The target is an oxygenase from Actinomycetes: MFKPNVWPTEVVELRDLLTTYIEAMRRLSDDLLALFSAALTLPANPFDGLADRPTWTCNINHYPPMSSVGEPEPGQFRIGPHTDFGTVTVLDREPGAGGLQVYTDEGGWEDAPYDPDALTVNIGDLLEYWSGKRWPSGRHRVLPPQADAPEEDLVSLIYFYELNHDAQVTPLEPPIGTVAGLGPVTSADFIKTRLDAITL

The starting binder is a nanobody, numbered sequentially along its chain: DVQLVESGGGLVQAGGSLRLSCAASGFTGGDIVSYWGRQAPGKGREWVSGIILRTGITAYASSVKGRFTISRDNAKNTLYLQMNNLKPEDTALYYCAKLRFTDGVEVYWGQGTQVTVSS

Computed backbone of the complex, before any changes:
Amino acid sequence: MFKPNVWPTEVVELRDLLTTYIEAMRRLSDDLLALFSAALTLPANPFDGLADRPTWTCNINHYPPMSSVGEPEPGQFRIGPHTDFGTVTVLDREPGAGGLQVYTDEGGWEDAPYDPDALTVNIGDLLEYWSGKRWPSGRHRVLPPQADAPEEDLVSLIYFYELNHDAQVTPLEPPIGTVAGLGPVTSADFIKTRLDAITL
Amino acid sequence: DVQLVESGGGLVQAGGSLRLSCAASGFTGGDIVSYWGRQAPGKGREWVSGIILRTGITAYASSVKGRFTISRDNAKNTLYLQMNNLKPEDTALYYCAKLRFTDGVEVYWGQGTQVTVSS
């Protein structure tokens, strides 16, 4: 087995590849929001032009094997139950059990579907708000290493799509939305309020 | 146990084409980026092209863009480099690499395959 001695040159050239990837994820996310608008038969995409100067986050999440982190304690997760704050999150998941679960009202916690030819998309709190609560944000969690796949060692690329910080999000009113009178918010204020609620 | 084995190099006339392969084995996960590099005699290593394995998103060095195409077959754990319109300055030892993201970034290299382009 050959081990690397030093990484810095490859990090520089990796930057061009990752920049190309991030731009592709941004365009995909633009298209998803347009598709959501079309699915509701809106006359125009309300997000058009609202993400041309986004603040974005792309994470590389490593899910180490049981031999690295030990056997899980009861109730332990790699990532505990939560929802994402933004509009959409795009997950590029390595093949495997993985442990990603989603919550549904019908089935409770279920394994997230995996298709090797597809990306996983999750709806966040800002999109839930925009839809007038018609589409709930996706509650999800990541299980610890499982006894039937203890050597699994996986990585995910995670793209958090964000609108321009000053983008105004006007929630849909009934009958399209399900809650009246929610009121417009800026993307930045909405996310800040969610961040402040966690830190208190 | 991690192994990268390149093949497909050889001698070719300028303007010709070659297809390089890199067979990967022993990876248990964490490898999301793979790429081709090359080293000409008396020169440092040069990055040629990279790919995000899951999505197929690619990038190229300016010296090869439009002439070289990187691709992969994930079911076979194999990386490819199609090289067209080869020039004498493309003469180099071509090697593949994989990045593994664990506690940090680990880079694994093959031994390389020689490409020689004659005028």

All structures and effects on binding described here are computed, and none has been measured.

## Variant 1: V107T

Val107, in the binder's CDR3, makes no lasting contact with the target. With threonine in its place, the nanobody is predicted to bind more tightly, and this variant becomes the current lead. Thr107 lightly touches the target's Glu10. Threonine is close to valine in shape, and its hydroxyl probably suits an acidic neighbor better than a methyl group does.

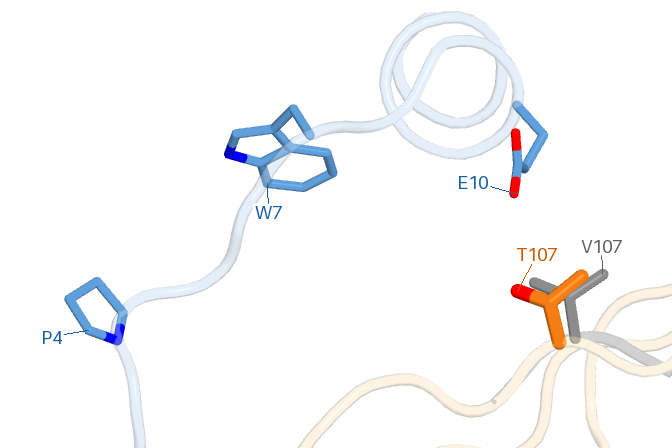
V107T is shown with the old side chain in gray, the new one in orange, and target residues Pro4, Trp7 and Glu10 in blue. Throughout, dashed lines are the polar contacts of just the one model drawn; a bond that most other predictions lack is treated as absent in the text.

## Variant 2: G29K

Gly29 in CDR1 only brushes the target's Glu94 and Asp153. Changing it to lysine is expected to reduce affinity, so glycine stays. Lys29 forms a salt bridge with target Glu152, but the binder's Arg54 loses hydrogen bonds to the target backbone at Pro116 and Ala118. The new charge pair may come at the cost of a shifted fit.

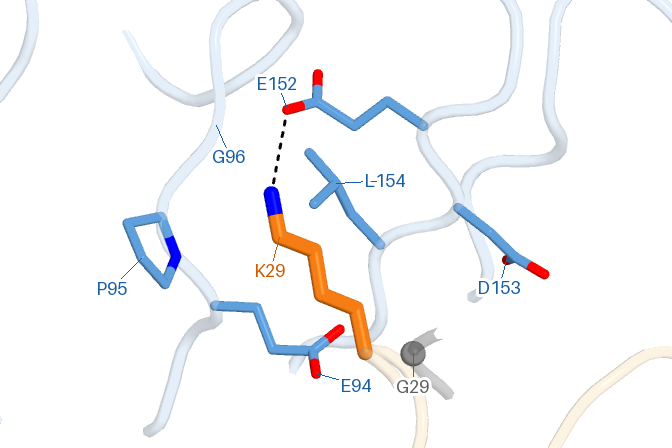
G29K is shown with target residues Glu94, Glu152 and Asp153.

## Variant 3: I57F

Ile57 in CDR2 rests against Thr20 and Tyr21 on a target helix. The phenylalanine variant is expected to be a weaker binder and is set aside. Its ring keeps both contacts and also reaches target Ala24, so lost contacts do not explain the result. The bulkier group may fit the helix surface less comfortably.

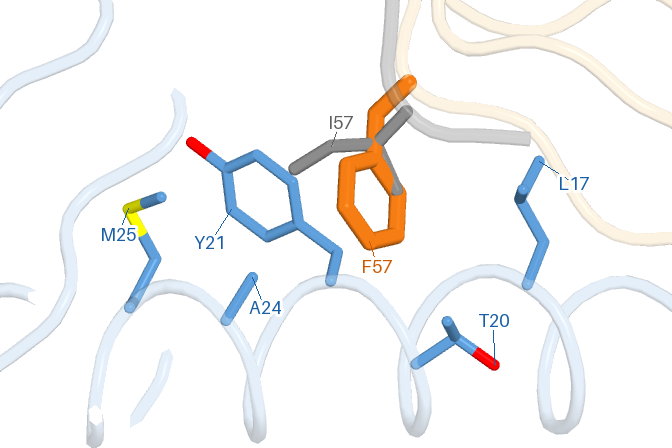
I57F appears beside target residues Thr20, Tyr21 and Ala24.

## Variant 4: I57V

Valine shortens the same isoleucine, next to target Thr20 and Tyr21, by one carbon. Computed binding is about the same, and the current lead keeps Ile57. Val57 still meets both residues, which suggests that a small branched side chain is enough here.

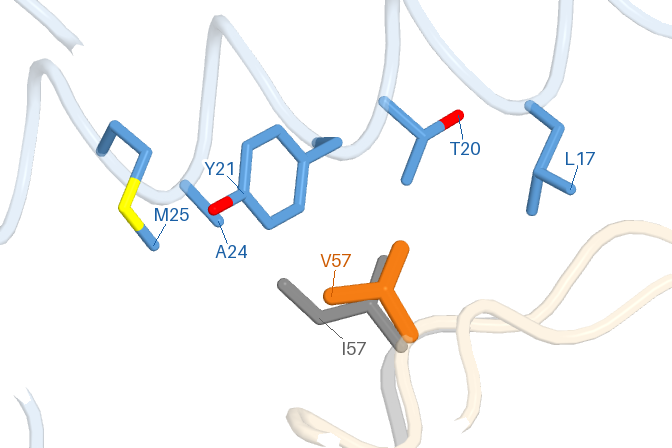
I57V appears beside target residues Thr20, Tyr21 and Ala24.

## Variant 5: Y35R

Arginine replaces Tyr35 of CDR1, which has no consistent target contact in the current lead. Computed binding goes down, and tyrosine is retained. Arg35 does form a salt bridge with target Glu13, but this may not repay the cost of drawing charged groups out of water or of removing an aromatic ring.

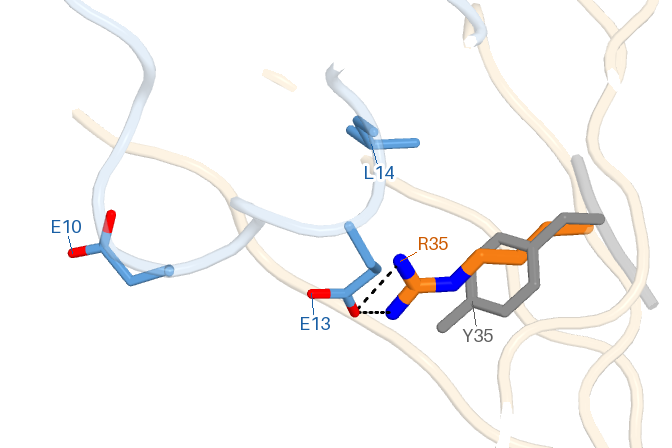
Y35R is drawn with target residues Glu10, Glu13 and Leu14.

## Variant 6: V33I

Val33 in CDR1 lies against the target's Leu14. Lengthening it to isoleucine is expected to enhance affinity, and the change joins V107T in the current lead. Ile33 makes light contact with target Leu14, Leu17 and Leu18. These touches do not settle the reason, but the extra carbon plausibly fills space over the leucine patch without crowding it.

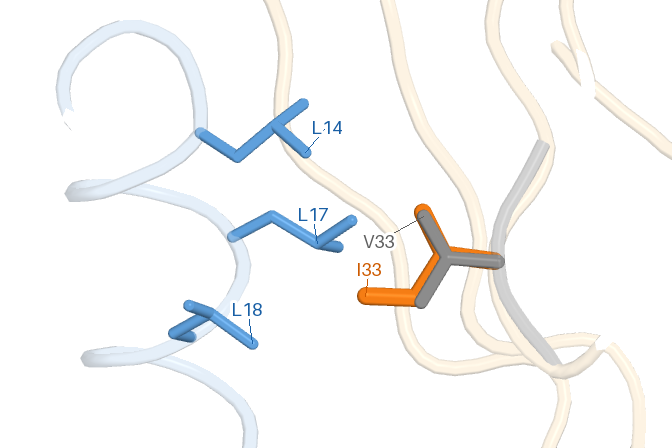
V33I is shown with target residues Leu14, Leu17 and Leu18.

## Variant 7: V105L

Val105 in CDR3 grazes the target's Glu10. With leucine there, the nanobody is less likely to bind, by the model, so valine remains. Leu105 leans on target Val11. Elsewhere, binder Ile33 and Thr102 gain contacts, while binder Ile32 loses its packing against target Glu94. This mixed exchange offers no clear explanation.

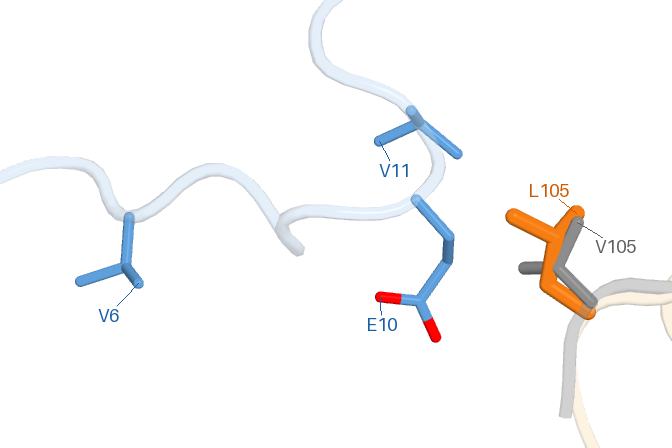
V105L is drawn with target residues Val6, Glu10 and Val11.

## Variant 8: G30F

Gly30 in CDR1 uses its backbone to hydrogen-bond with target Glu94. The phenylalanine variant is predicted to bind more weakly and is dropped. The hydrogen bond survives, but the ring finds no partner, and binder residues Ile32, Arg54 and Ala59 lose packing against target Glu94, Arg93 and Asp16, respectively. Making room for the ring probably displaces the binder.

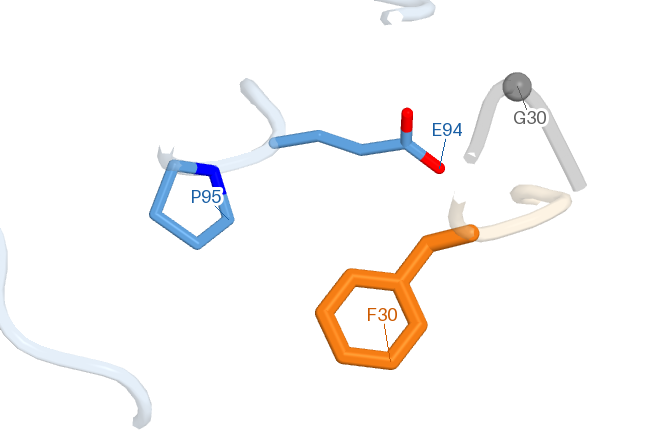
G30F is shown near target Glu94 and Pro95, with the old binder laid onto the new pose.

## Variant 9: G29I

This change puts isoleucine in place of Gly29, which sits just within reach of target Glu94 and Asp153. Computed binding goes down sharply, and glycine again stays. Ile29 only skims Glu94. Binder Thr55 gains contact with target Leu119, but binder Arg54 loses its bond to the backbone of target Ala118. Since lysine also fares poorly, the loop may need a backbone shape that glycine adopts most easily.

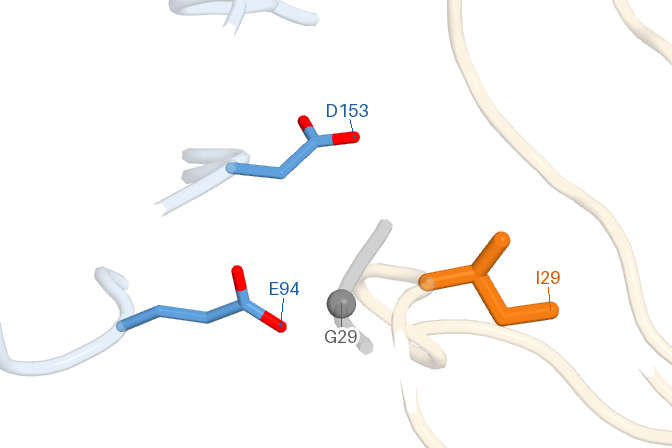
G29I appears with target residues Glu94 and Asp153.

## Variant 10: R54Y

Arg54 in CDR2 forms a salt bridge with target Asp92 and lies along Arg93. It also hydrogen-bonds to the target's Tyr114 and to the backbone of Arg93, Pro116 and Ala118. The tyrosine variant is expected to be a much weaker binder, so arginine is kept. Tyr54 trades the whole network for contact with target Glu94 and Pro95. A neutral ring with one hydroxyl apparently cannot replace a charged group that donates hydrogen bonds in several directions.

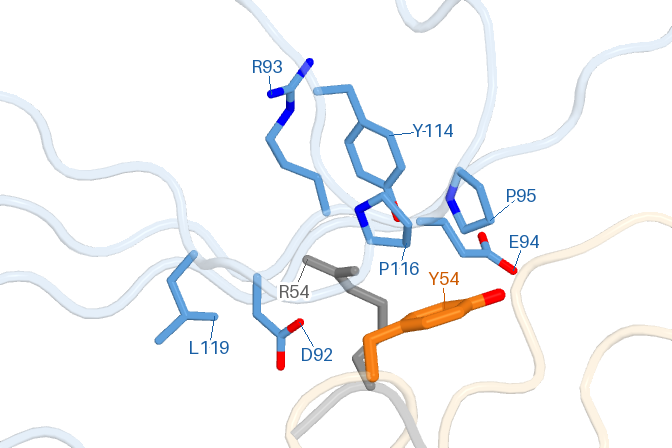
R54Y is shown among target residues Asp92, Arg93, Glu94, Pro95 and Tyr114.

## Variant 11: I52F

Ile52 in CDR2 sits against target Leu17 and Tyr21. With phenylalanine, computed binding goes up, and the change is added to the current lead. Phe52 keeps those partners and reaches target Leu18 and Leu157, while binder Ile33 settles against Leu17. The ring seems to fill a hydrophobic hollow that isoleucine leaves partly empty.

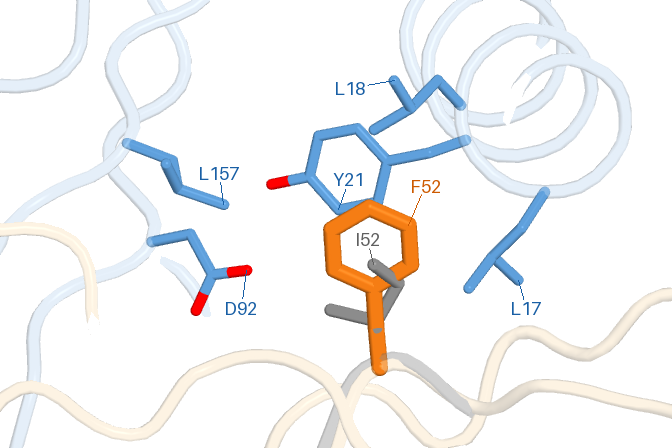
I52F is drawn with target residues Leu17, Leu18, Tyr21 and Leu157.

## Variant 12: I33F

Ile33 now rests on target Leu17. Replacing it with phenylalanine is expected to reduce affinity greatly, and isoleucine stays. Phe33 presses against target Leu14, Leu17 and Leu18, while binder Ala59 loses contact with target Asp16. The site appears to have room for one carbon more than valine, whereas a ring may wedge the surfaces apart.

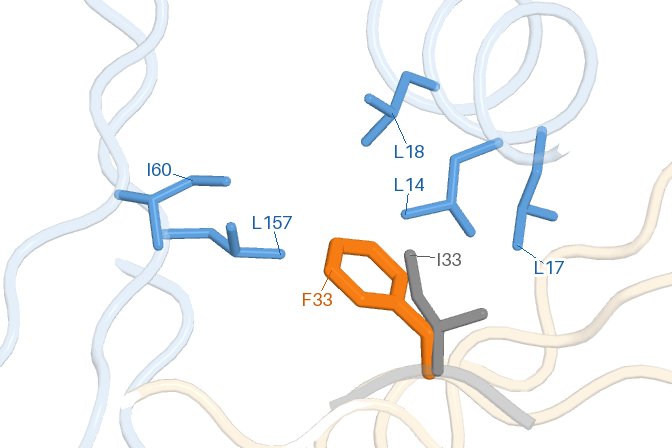
I33F is shown with target residues Leu14, Leu17 and Leu18.

## Variant 13: I51W

Ile51 in CDR2 makes only glancing contact with target Leu17. With tryptophan, the nanobody is far less likely to bind, by the model, and the change is discarded. The variant cannot be placed reliably on the target, so its contacts are unknown. This position usually faces into a nanobody's core, where so large a ring could distort CDR2.

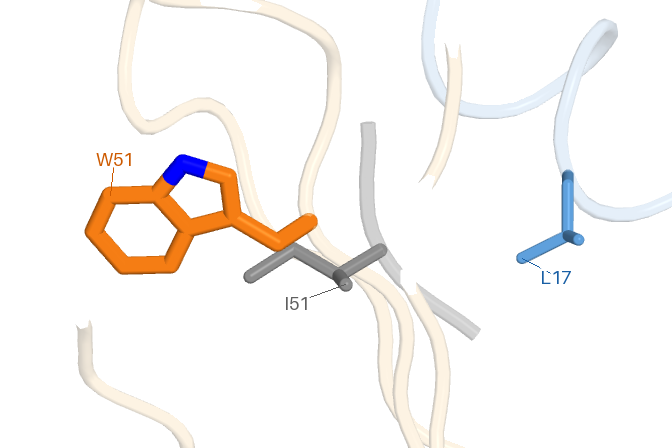
I51W appears with target residue Leu17.

## Variant 14: G50W

Gly50 in CDR2 just reaches target Leu17. The tryptophan variant is predicted to bind much more weakly, leaving the current lead unchanged. Trp50 lies against target Leu14 and Leu17, and binder Ala59 loses its contact with target Asp16. Glycine probably leaves space that the target helix needs for a close approach.

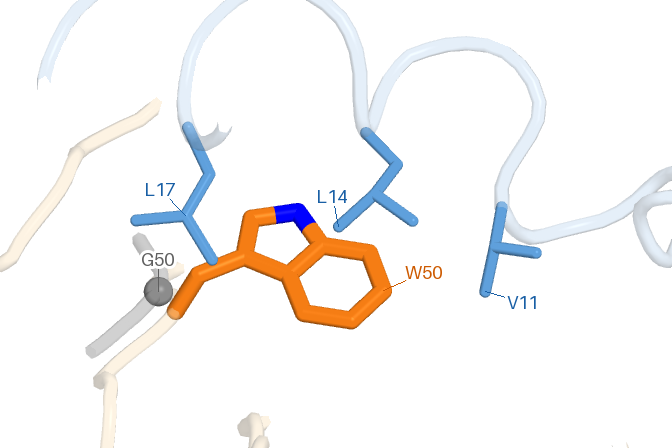
G50W is drawn with target residues Val11, Leu14 and Leu17.

## Variant 15: F101V

Phe101 in CDR3 covers Ile60 and Val155 on the target's strands. Valine leaves predicted affinity essentially unchanged, and the current lead keeps phenylalanine. Val101 touches the same pair, so the full ring seems dispensable. Elsewhere, a new hydrogen bond from binder Tyr35 to target Glu13 may offset packing lost by binder Ile32 and Ala59.

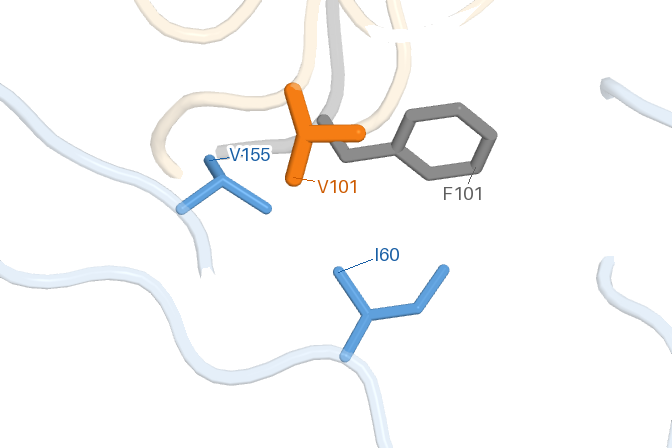
F101V is shown beside target residues Ile60 and Val155.

## Variant 16: F52L

Phe52 nestles among target Leu17, Leu18, Tyr21 and Leu157. The leucine variant is expected to be a weaker binder, so the ring stays. Leu52 reaches only Leu17 and Tyr21, as isoleucine does, which supports the idea that this hollow favors the larger aromatic side chain.

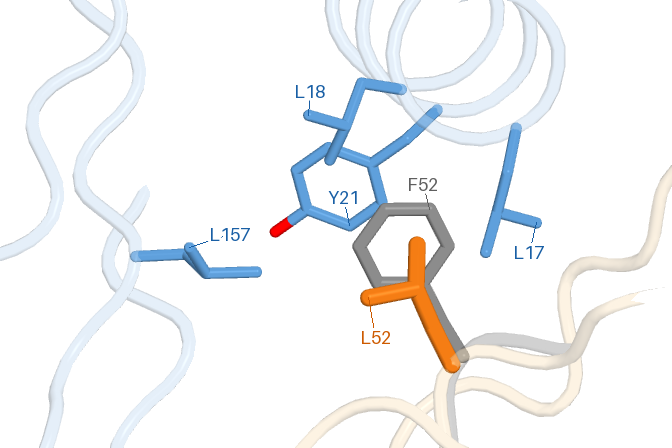
F52L appears with target residues Leu17, Leu18, Tyr21 and Leu157.

## Variant 17: D31R

Asp31 in CDR1 holds its negative charge close to that of target Glu94. With arginine, computed binding stays about level, and the change is not carried forward. Arg31 hydrogen-bonds to Glu94 through its backbone but forms no salt bridge. Water may screen the original repulsion, leaving little to gain by reversing the charge.

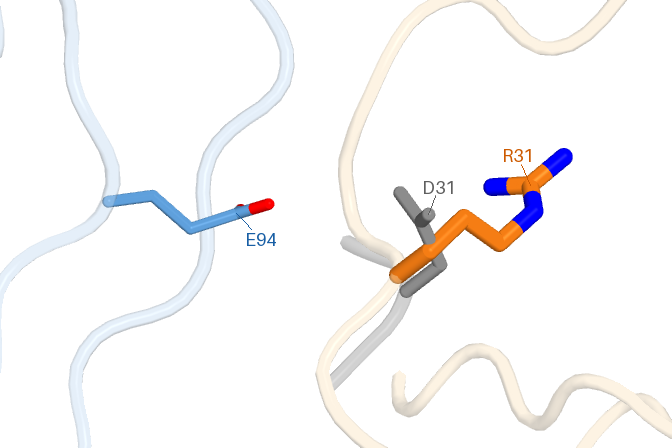
D31R is drawn with target residue Glu94.

## Variant 18: I51L

Ile51, in faint contact with target Leu17, is changed to its isomer leucine. This is expected to reduce affinity, and isoleucine is retained. Leu51 keeps the faint contact, but binder Ile33 and Ala59 lose their packing against target Leu17 and Asp16, respectively. Together with the tryptophan result, this suggests that Ile51's shape helps position its neighbors.

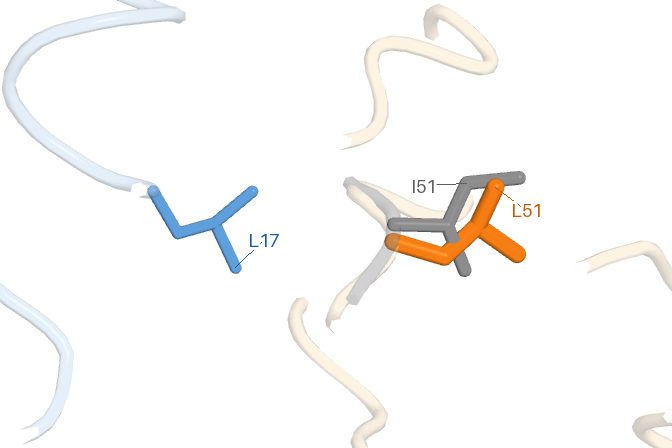
I51L is shown with target residue Leu17.

## The final design

The best design carries V33I, I52F and V107T, and is predicted to bind far more tightly than the starting nanobody.

Its sequence is: DVQLVESGGGLVQAGGSLRLSCAASGFTGGDIISYWGRQAPGKGREWVSGIFLRTGITAYASSVKGRFTISRDNAKNTLYLQMNNLKPEDTALYYCAKLRFTDGVETYWGQGTQVTVSS

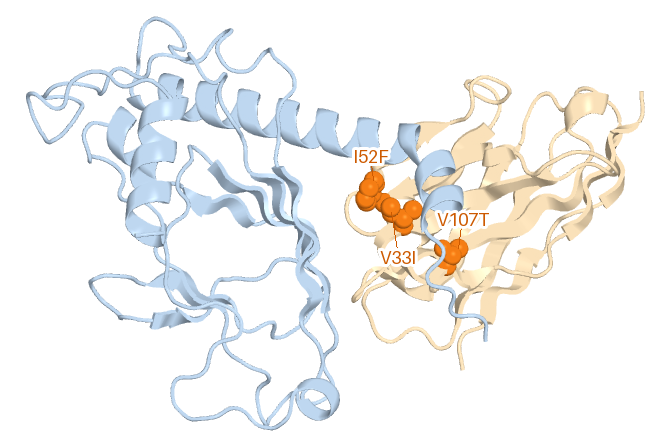
The whole final complex is shown with the target in pale blue, the binder in pale orange, and the side chains changed by V33I, I52F and V107T as orange spheres.

## What this target wants from a binder

The predictions favor a closely fitted hydrophobic surface beside a polar anchor. The anchor is the binder's Arg54, which pairs with target Asp92 and hydrogen-bonds to the surrounding backbone. Over the target's Leu14, Leu17, Leu18 and Tyr21, size matters at each binder position: phenylalanine is preferred at 52, isoleucine at 33, and isoleucine or valine at 57. Either phenylalanine or valine at 101 serves against target Ile60 and Val155, and the small polar threonine is favored at 107, near target Glu10.

The predictions also favor keeping glycine at 29, 30 and 50, tyrosine at 35, isoleucine at 51 and valine at 105. They argue against large rings at 30, 33, 50, 51, 54 and 57. An added salt bridge or hydrophobic contact is not enough by itself to raise computed binding, so each should be weighed against what the rest of the interface loses.